# Side-chain changes in a minibinder against a phage protein

Target phage protein: MPVTFEQLRIMMKESGMPVYRDDAPTTAEYPYIVYEFVNEQYKRSSNKVILDLPLYQIAVITDGTELDYKPLKEVFNQYGVEYSQFDGIPYDENDATITQFITMVRCVNE

Starting 80-residue minibinder: SAPEAVEELLADLRRELIDVVRNSDDEGDLEDVKREFKSRLFDLKRQYPMDDEFWNNALDQINAQVITYRIMYRIARRRQ

Predicted structure:
Amino acid sequence: MPVTFEQLRIMMKESGMPVYRDDAPTTAEYPYIVYEFVNEQYKRSSNKVILDLPLYQIAVITDGTELDYKPLKEVFNQYGVEYSQFDGIPYDENDATITQFITMVRCVNE
Amino acid sequence: SAPEAVEELLADLRRELIDVVRNSDDEGDLEDVKREFKSRLFDLKRQYPMDDEFWNNALDQINAQVITYRIMYRIARRRQ
């Protein structure tokens, strides 16, 4: 299901995790969500832009496991959101590991 | 082939971004890496006849990896 950015923002909040645009404060407690605008594509008809298609990257930041992104995935599945796969990117092998679980959503805005 | 060349470019990008996260005192180095790899991508585009969707997808992946490692850089520096 195509979603607007405003709907996407509401869905991220429904996951129950704190949600931050671009960067989280140093006091943020794991897990939390950071999202960022990546780019915007346009759909055209008769040489006119008819739809804006912004792409957002969404990261669940955690010191735990892949189970921590599941509440967000469940919300997306509930609303039929088309998201890419969640890719886990760990940081630091010798300390407590912080992992980003990353997906992307292409929105539709008019 | 163009898919193999882009795969190699993205693997090189990841290695350079990881190096910045581990070794650089300047977050701005991530933006320098982004510019370098966008330039390399445009060089590949001139060599291979692929549709715009292919190249837009590759560009999306460069932008996304830089965002990912910028977050990682900030986390790493806060924990020091």

The site is a face of target strands bordered by loops around D23 and Y91. The binder lays its third helix across it, and changes lie in that helix unless otherwise stated. All structures and binding effects are computational predictions, not experimental measurements. The starting design is the first running best.

## Helix 3 across the strands and loops

Modeling suggests that, upon M72V/I75W/A76F/R78N, the binder loses much of its affinity. No reliable pose emerges. Originally M72 and A76 pack against target Y91, I75 against target I98, and R78 pairs with target D23. The new aromatic rings may crowd the loop, and asparagine lacks the charge that suits D23.

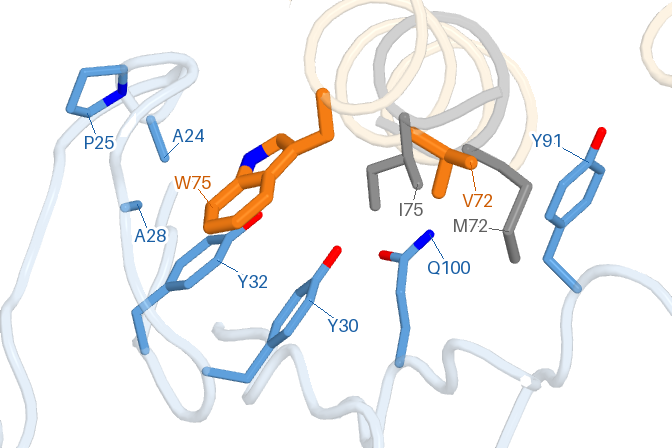
I75W and M72V overlaid on the earlier pose near target Y30, Y32 and Y91, with old side chains gray, new ones orange and target residues blue. Only one of the repeated predictions is pictured each time, with dashes for its possible hydrogen bonds; some don't hold up in repeat predictions, and the text doesn't count them.

Against the running best, D60E/R78I is predicted to leave a far poorer binder. Its placement is uncertain. D60 hydrogen-bonds to target N39 and forms a salt bridge with target R106. Glutamate keeps the charge but may overreach, while isoleucine cannot replace the R78 salt bridge.

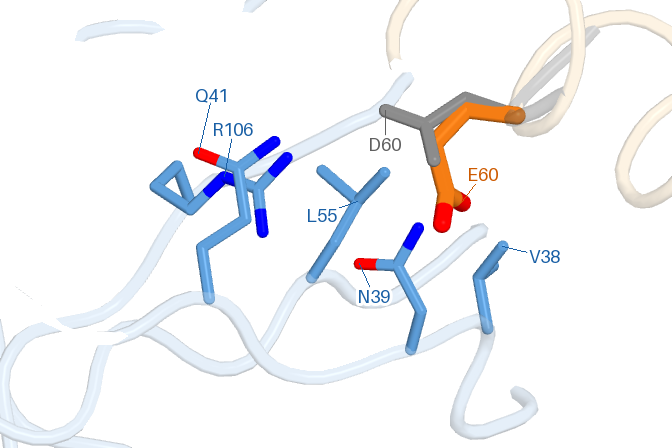
D60E overlaid on the earlier pose near target N39 and R106.

The D60E/I67L/T68S/I75F variant is predicted to bind far worse. It has no dependable pose. I67 rests on target E36 and Q57, while T68 hydrogen-bonds to target Q57 and packs on I89 and I102. Even conservative replacements could loosen this fit, since serine lacks threonine's methyl group and leucine branches differently from isoleucine.

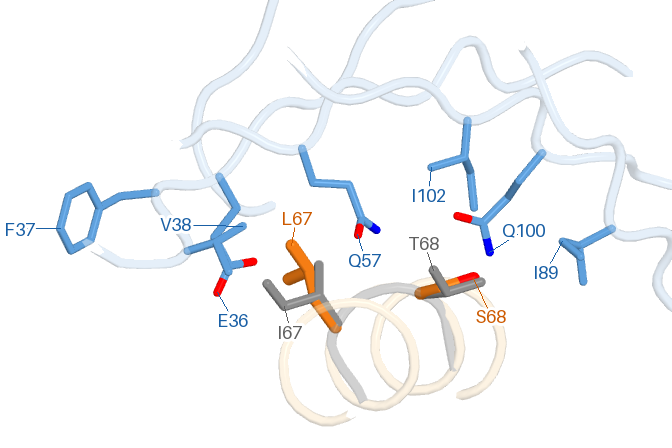
T68S and I67L overlaid on the earlier pose near target E36, Q57 and I102.

The predicted outcome of D60Q/A64G/R70M/I75L is a greatly destabilized complex. The pose is unresolved. The variant removes the charges that pair D60 with target R106 and R70 with target E36. Glycine also gives up A64's packing on target M104 and may weaken the helix.

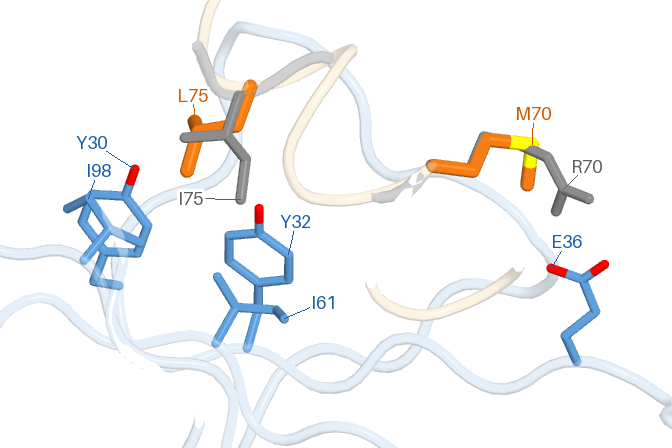
I75L and R70M overlaid on the earlier pose near target E36, I61 and I98.

With A64V/I67R, the binder is expected to bind less avidly. No trustworthy pose is found. A64 sits close to the target, its backbone hydrogen-bonded to Q57, so valine may be too bulky. Arginine could in principle pair with target E36, but it replaces I67's compact hydrophobic surface.

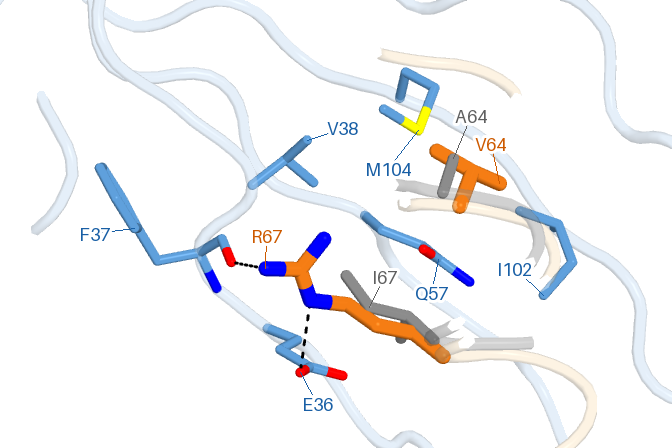
I67R and A64V near target E36, Q57 and M104.

When V21P/I67M/R78Y/R79P is modeled, the complex is severely destabilized. Its geometry is uncertain. V21, in helix 1, originally touches target Y91, and R79 hydrogen-bonds to the backbone of target A96. Prolines at these positions probably disturb both helices, on top of the lost charge at 78.

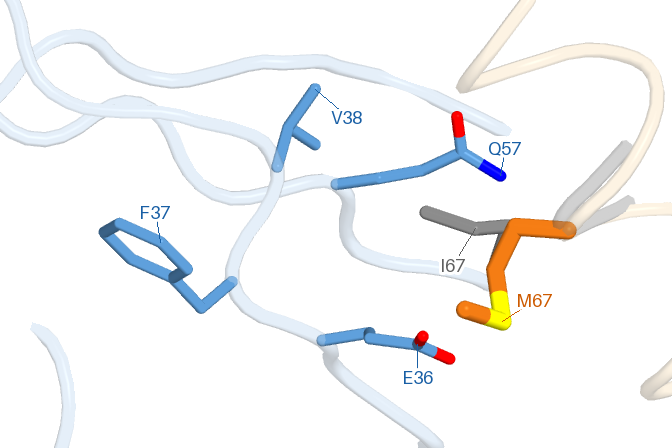
I67M overlaid on the earlier pose near target E36, V38 and Q57.

Modeling suggests that, upon I67H/R78D, affinity falls sharply. The binder finds no settled position. Aspartate puts a negative charge where R78 meets target D23, which likely turns attraction into repulsion. Histidine substitutes a polar ring for I67's aliphatic packing.

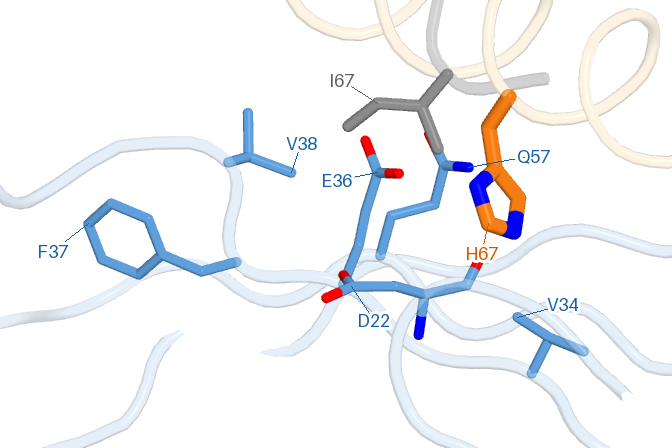
I67H near target E36, V38 and Q57.

Against the running best, A64N/I71V/R74Y/R78Y is predicted to give a much weaker binder. No pose is well supported. R74 and R78 both form salt bridges with target D23, which tyrosines cannot do. Asparagine may also crowd position 64, and valine shortens I71, which packs on target V34 and Q100.

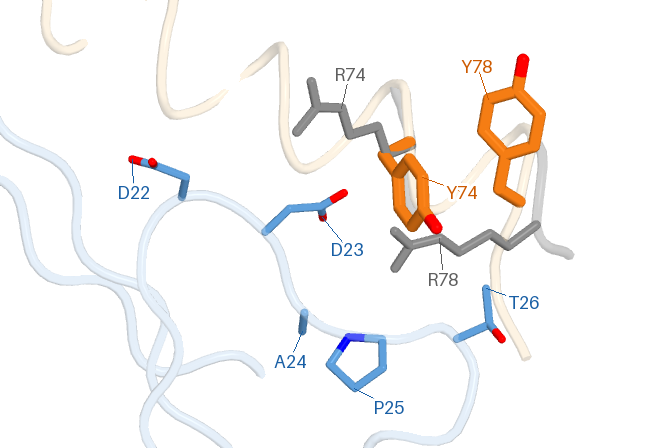
R78Y and R74Y overlaid on the earlier pose near target D23 and T26.

The I67K/I71Y/R74H/R78Y variant is also computed to bind much worse. Again the pose is undetermined. Target D23 loses its arginine partners, and mostly neutral histidine is probably a poor substitute. Lysine and tyrosine also replace the isoleucines lying against the target strands, so the cause cannot be isolated.

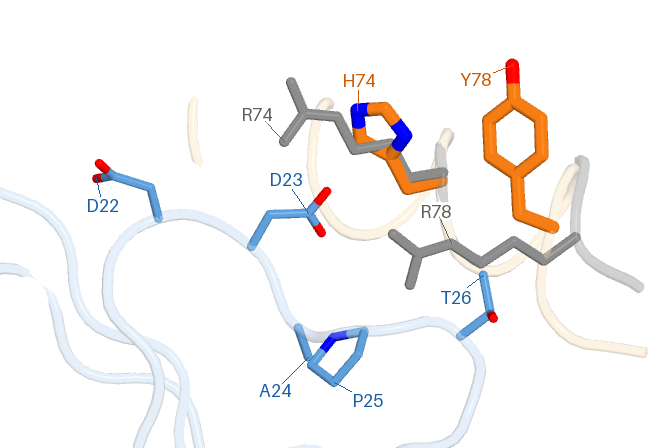
R78Y and R74H overlaid on the earlier pose near target D22, D23 and T26.

## Contacts around target Q41, Y91 and D23

The predicted outcome of E53Q/I71T/M72Q/R78K is a more stable complex. This variant becomes the running best. E53 has no steady contact, whereas Q53 hydrogen-bonds to target Q41, as binder D60 now does too. Q72 keeps methionine's packing on target Y91 and adds a hydrogen bond to the P90 backbone. T71 retains target Q100 but loses V34. K78 preserves the D23 salt bridge, the A24 backbone hydrogen bond and the T26 packing.

Elsewhere, I67 gains target V38, R74 hydrogen-bonds to the target D22 backbone, and V21 leaves target Y91. The new hydrogen bonds plausibly help, though no single change can be credited.

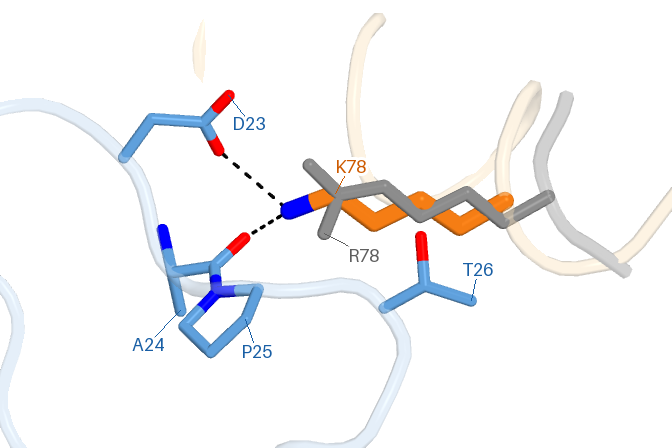
R78K near target D23, A24 and T26.

With Y69L/R74V, the binder is expected to bind far less avidly. It lacks a reliable pose. Y69 only grazes target I89, whereas R74 engages both D22 and D23. Losing arginine is the likelier cause, although Y69 could matter to the fold.

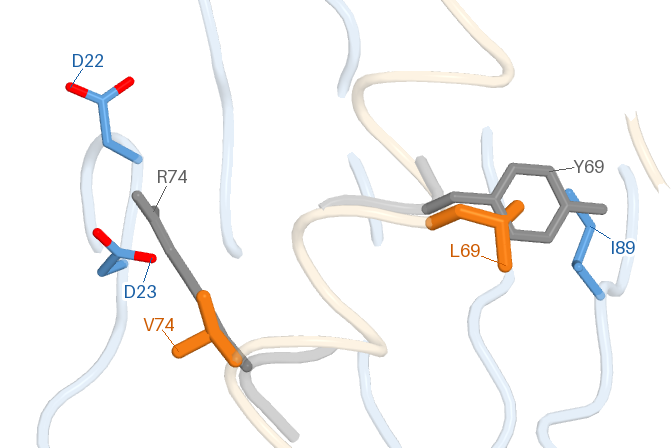
R74V and Y69L near target D22, D23 and I89.

When T68L/R79S is modeled, the complex loses much of its stability. Its arrangement is unclear. Leucine is larger than T68 and has no hydroxyl for target Q57. In the running best, R79 pairs with target D95, hydrogen-bonds to T97 and packs on I98, contacts that short, neutral serine is unlikely to reproduce.

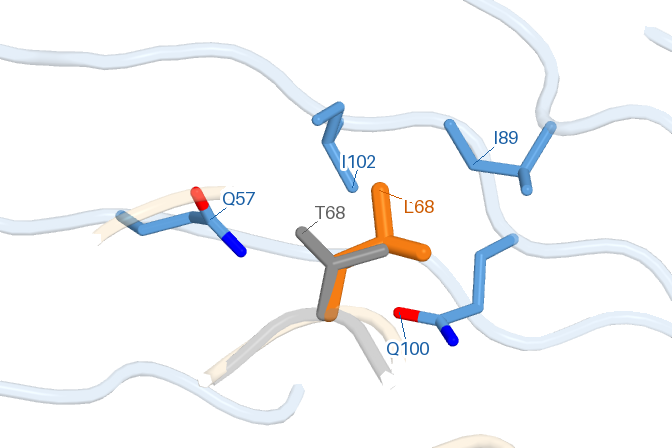
T68L near target Q57, I89, Q100 and I102.

## Helix 1 and the patch around target N39

Modeling suggests that, upon L13Q/N63L, the binder gains substantial affinity. The variant becomes the running best, retaining the earlier accepted changes. N63 only brushes target V38 and N39, whereas L63 packs against N39, and binder N56 now packs on target Q41. Leucine favors helices and may fill this space better. Position 13, in helix 1, has no steady target contact before or after, but an indirect contribution remains possible.

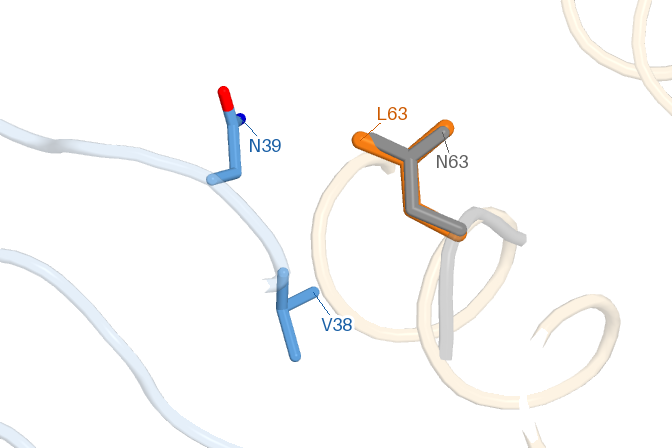
N63L near target V38 and N39.

Against the running best, E4A/E8A is predicted to leave binding about the same. It is not carried forward. Neither helix 1 position contacts the target steadily, as glutamate or as alanine. A salt bridge from binder R22 to target D92 disappears, suggesting that it contributes little.

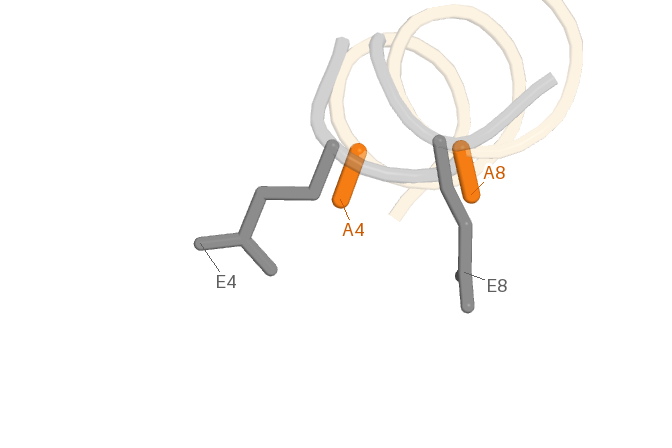
E4A and E8A, with no target residue close enough to be drawn.

## The two ends and the middle of helix 3

The T71S/I75A variant is predicted to bind worse. T71 packs on target Q100, which serine only skims. I75 packs on target I61 and I98, whereas A75 lies against Y91 and D92. R79 gains a salt bridge to target D92, but R74 loses its D22 hydrogen bond and D23 packing. The smaller side chains apparently let the helix shift, and the new contacts do not compensate.

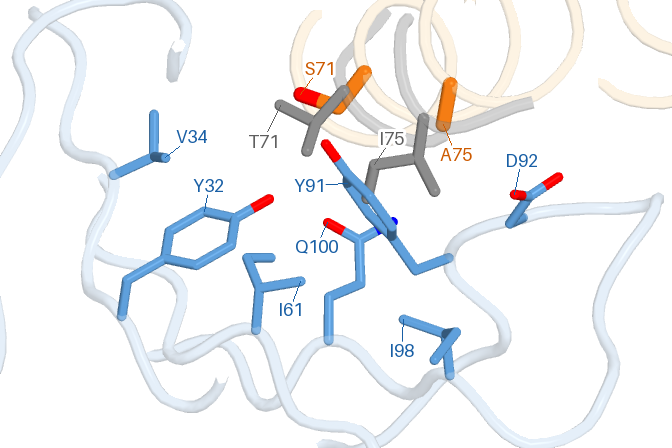
I75A and T71S near target I61, Y91, I98 and Q100.

The computed outcome of T68S/Q72E/A76N/K78T is a strongly destabilized complex. No credible pose remains. Q72 hydrogen-bonds to the backbone of target I89 and P90, and glutamate lacks its amide donor. Threonine removes the charge facing target D23, while the other changes may disturb packing on target I102 and Y91.

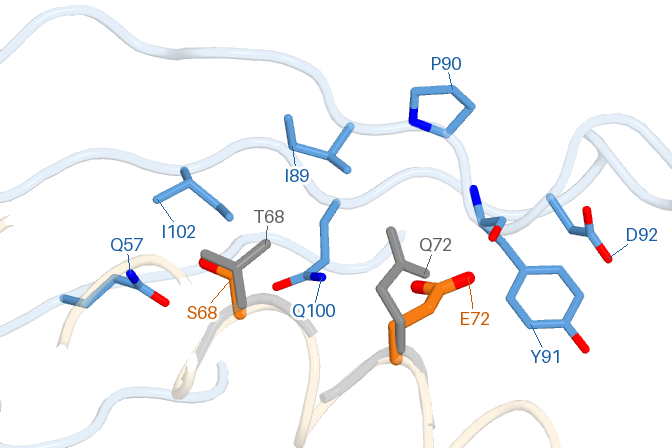
T68S and Q72E overlaid on the earlier pose near target Q57, P90 and Y91.

With Q53W/L59V/R70Q/K78R, the binder is expected to bind much less avidly. W53 loses the hydrogen bond to target Q41, and Q70 only grazes target E36 where arginine forms a salt bridge. Hydrogen bonds from binder N57 to target Q41 and binder A64 to target Q57 also vanish. R78 reproduces lysine's contacts, and position 59 stays marginal to target N39, so the changes at 53 and 70 are the likelier causes.

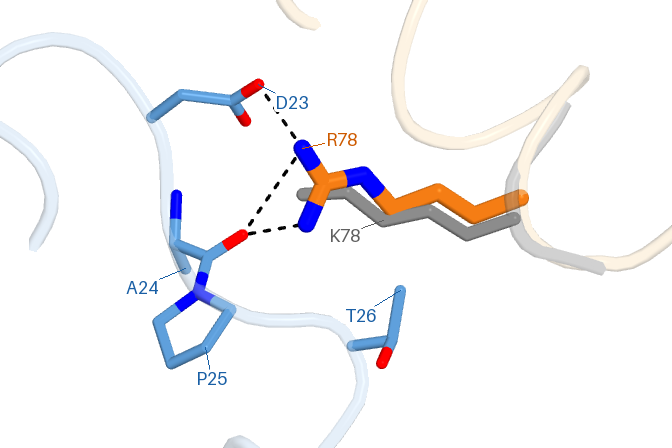
K78R near target D23, A24 and T26.

When R22H/Q53R/R74Q/A76R is modeled, the complex is destabilized. R76 keeps alanine's packing on target Y91 and forms a salt bridge with D92, replacing the one lost from position 22 in helix 1. However, R53 loses target Q41, and Q74 packs on target D23 without the salt bridge or the D22 hydrogen bond. These losses seem to outweigh added contacts with Y91.

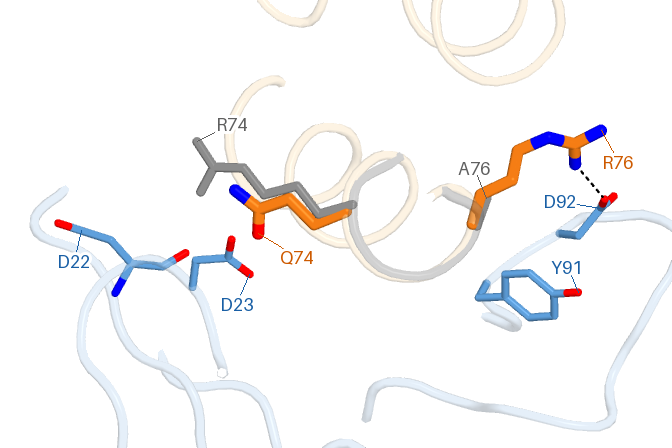
R74Q and A76R near target D22, D23, Y91 and D92.

## What the target favors

The best design carries L13Q/E53Q/N63L/I71T/M72Q/R78K and is predicted, with a confidently modeled interface, to bind far better than the start.

Final sequence: SAPEAVEELLADQRRELIDVVRNSDDEGDLEDVKREFKSRLFDLKRQYPMDDQFWNNALDQILAQVITYRTQYRIARKRQ

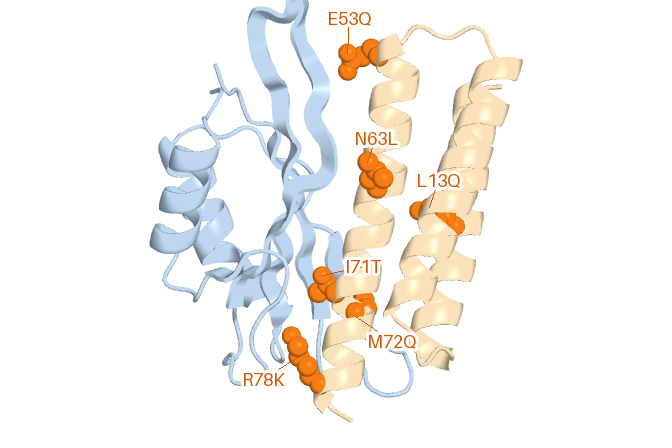
The final complex, with the target pale blue, the binder pale orange and side chains that differ from the start as orange spheres.

The predictions favor a helix whose charges complement the target: D60 for target R106, R70 for E36, R74 and a lysine or arginine at 78 for D23, and R79 for D95. They favor glutamines at 53 and 72, hydrogen-bonding to target Q41 and the I89–P90 backbone. Along the strands they favor close packing by binder L63, small A64, branched I67 and I75, and threonines at 68 and 71, with T68 also hydrogen-bonding to target Q57.

They disfavor removing or reversing the charges facing target D23, enlarging positions 64 or 68, trimming 71 and 75 together, and putting proline in the helices. Binder positions 4 and 8 appear tolerant. Because every variant combines changes, these single-position preferences remain inferences.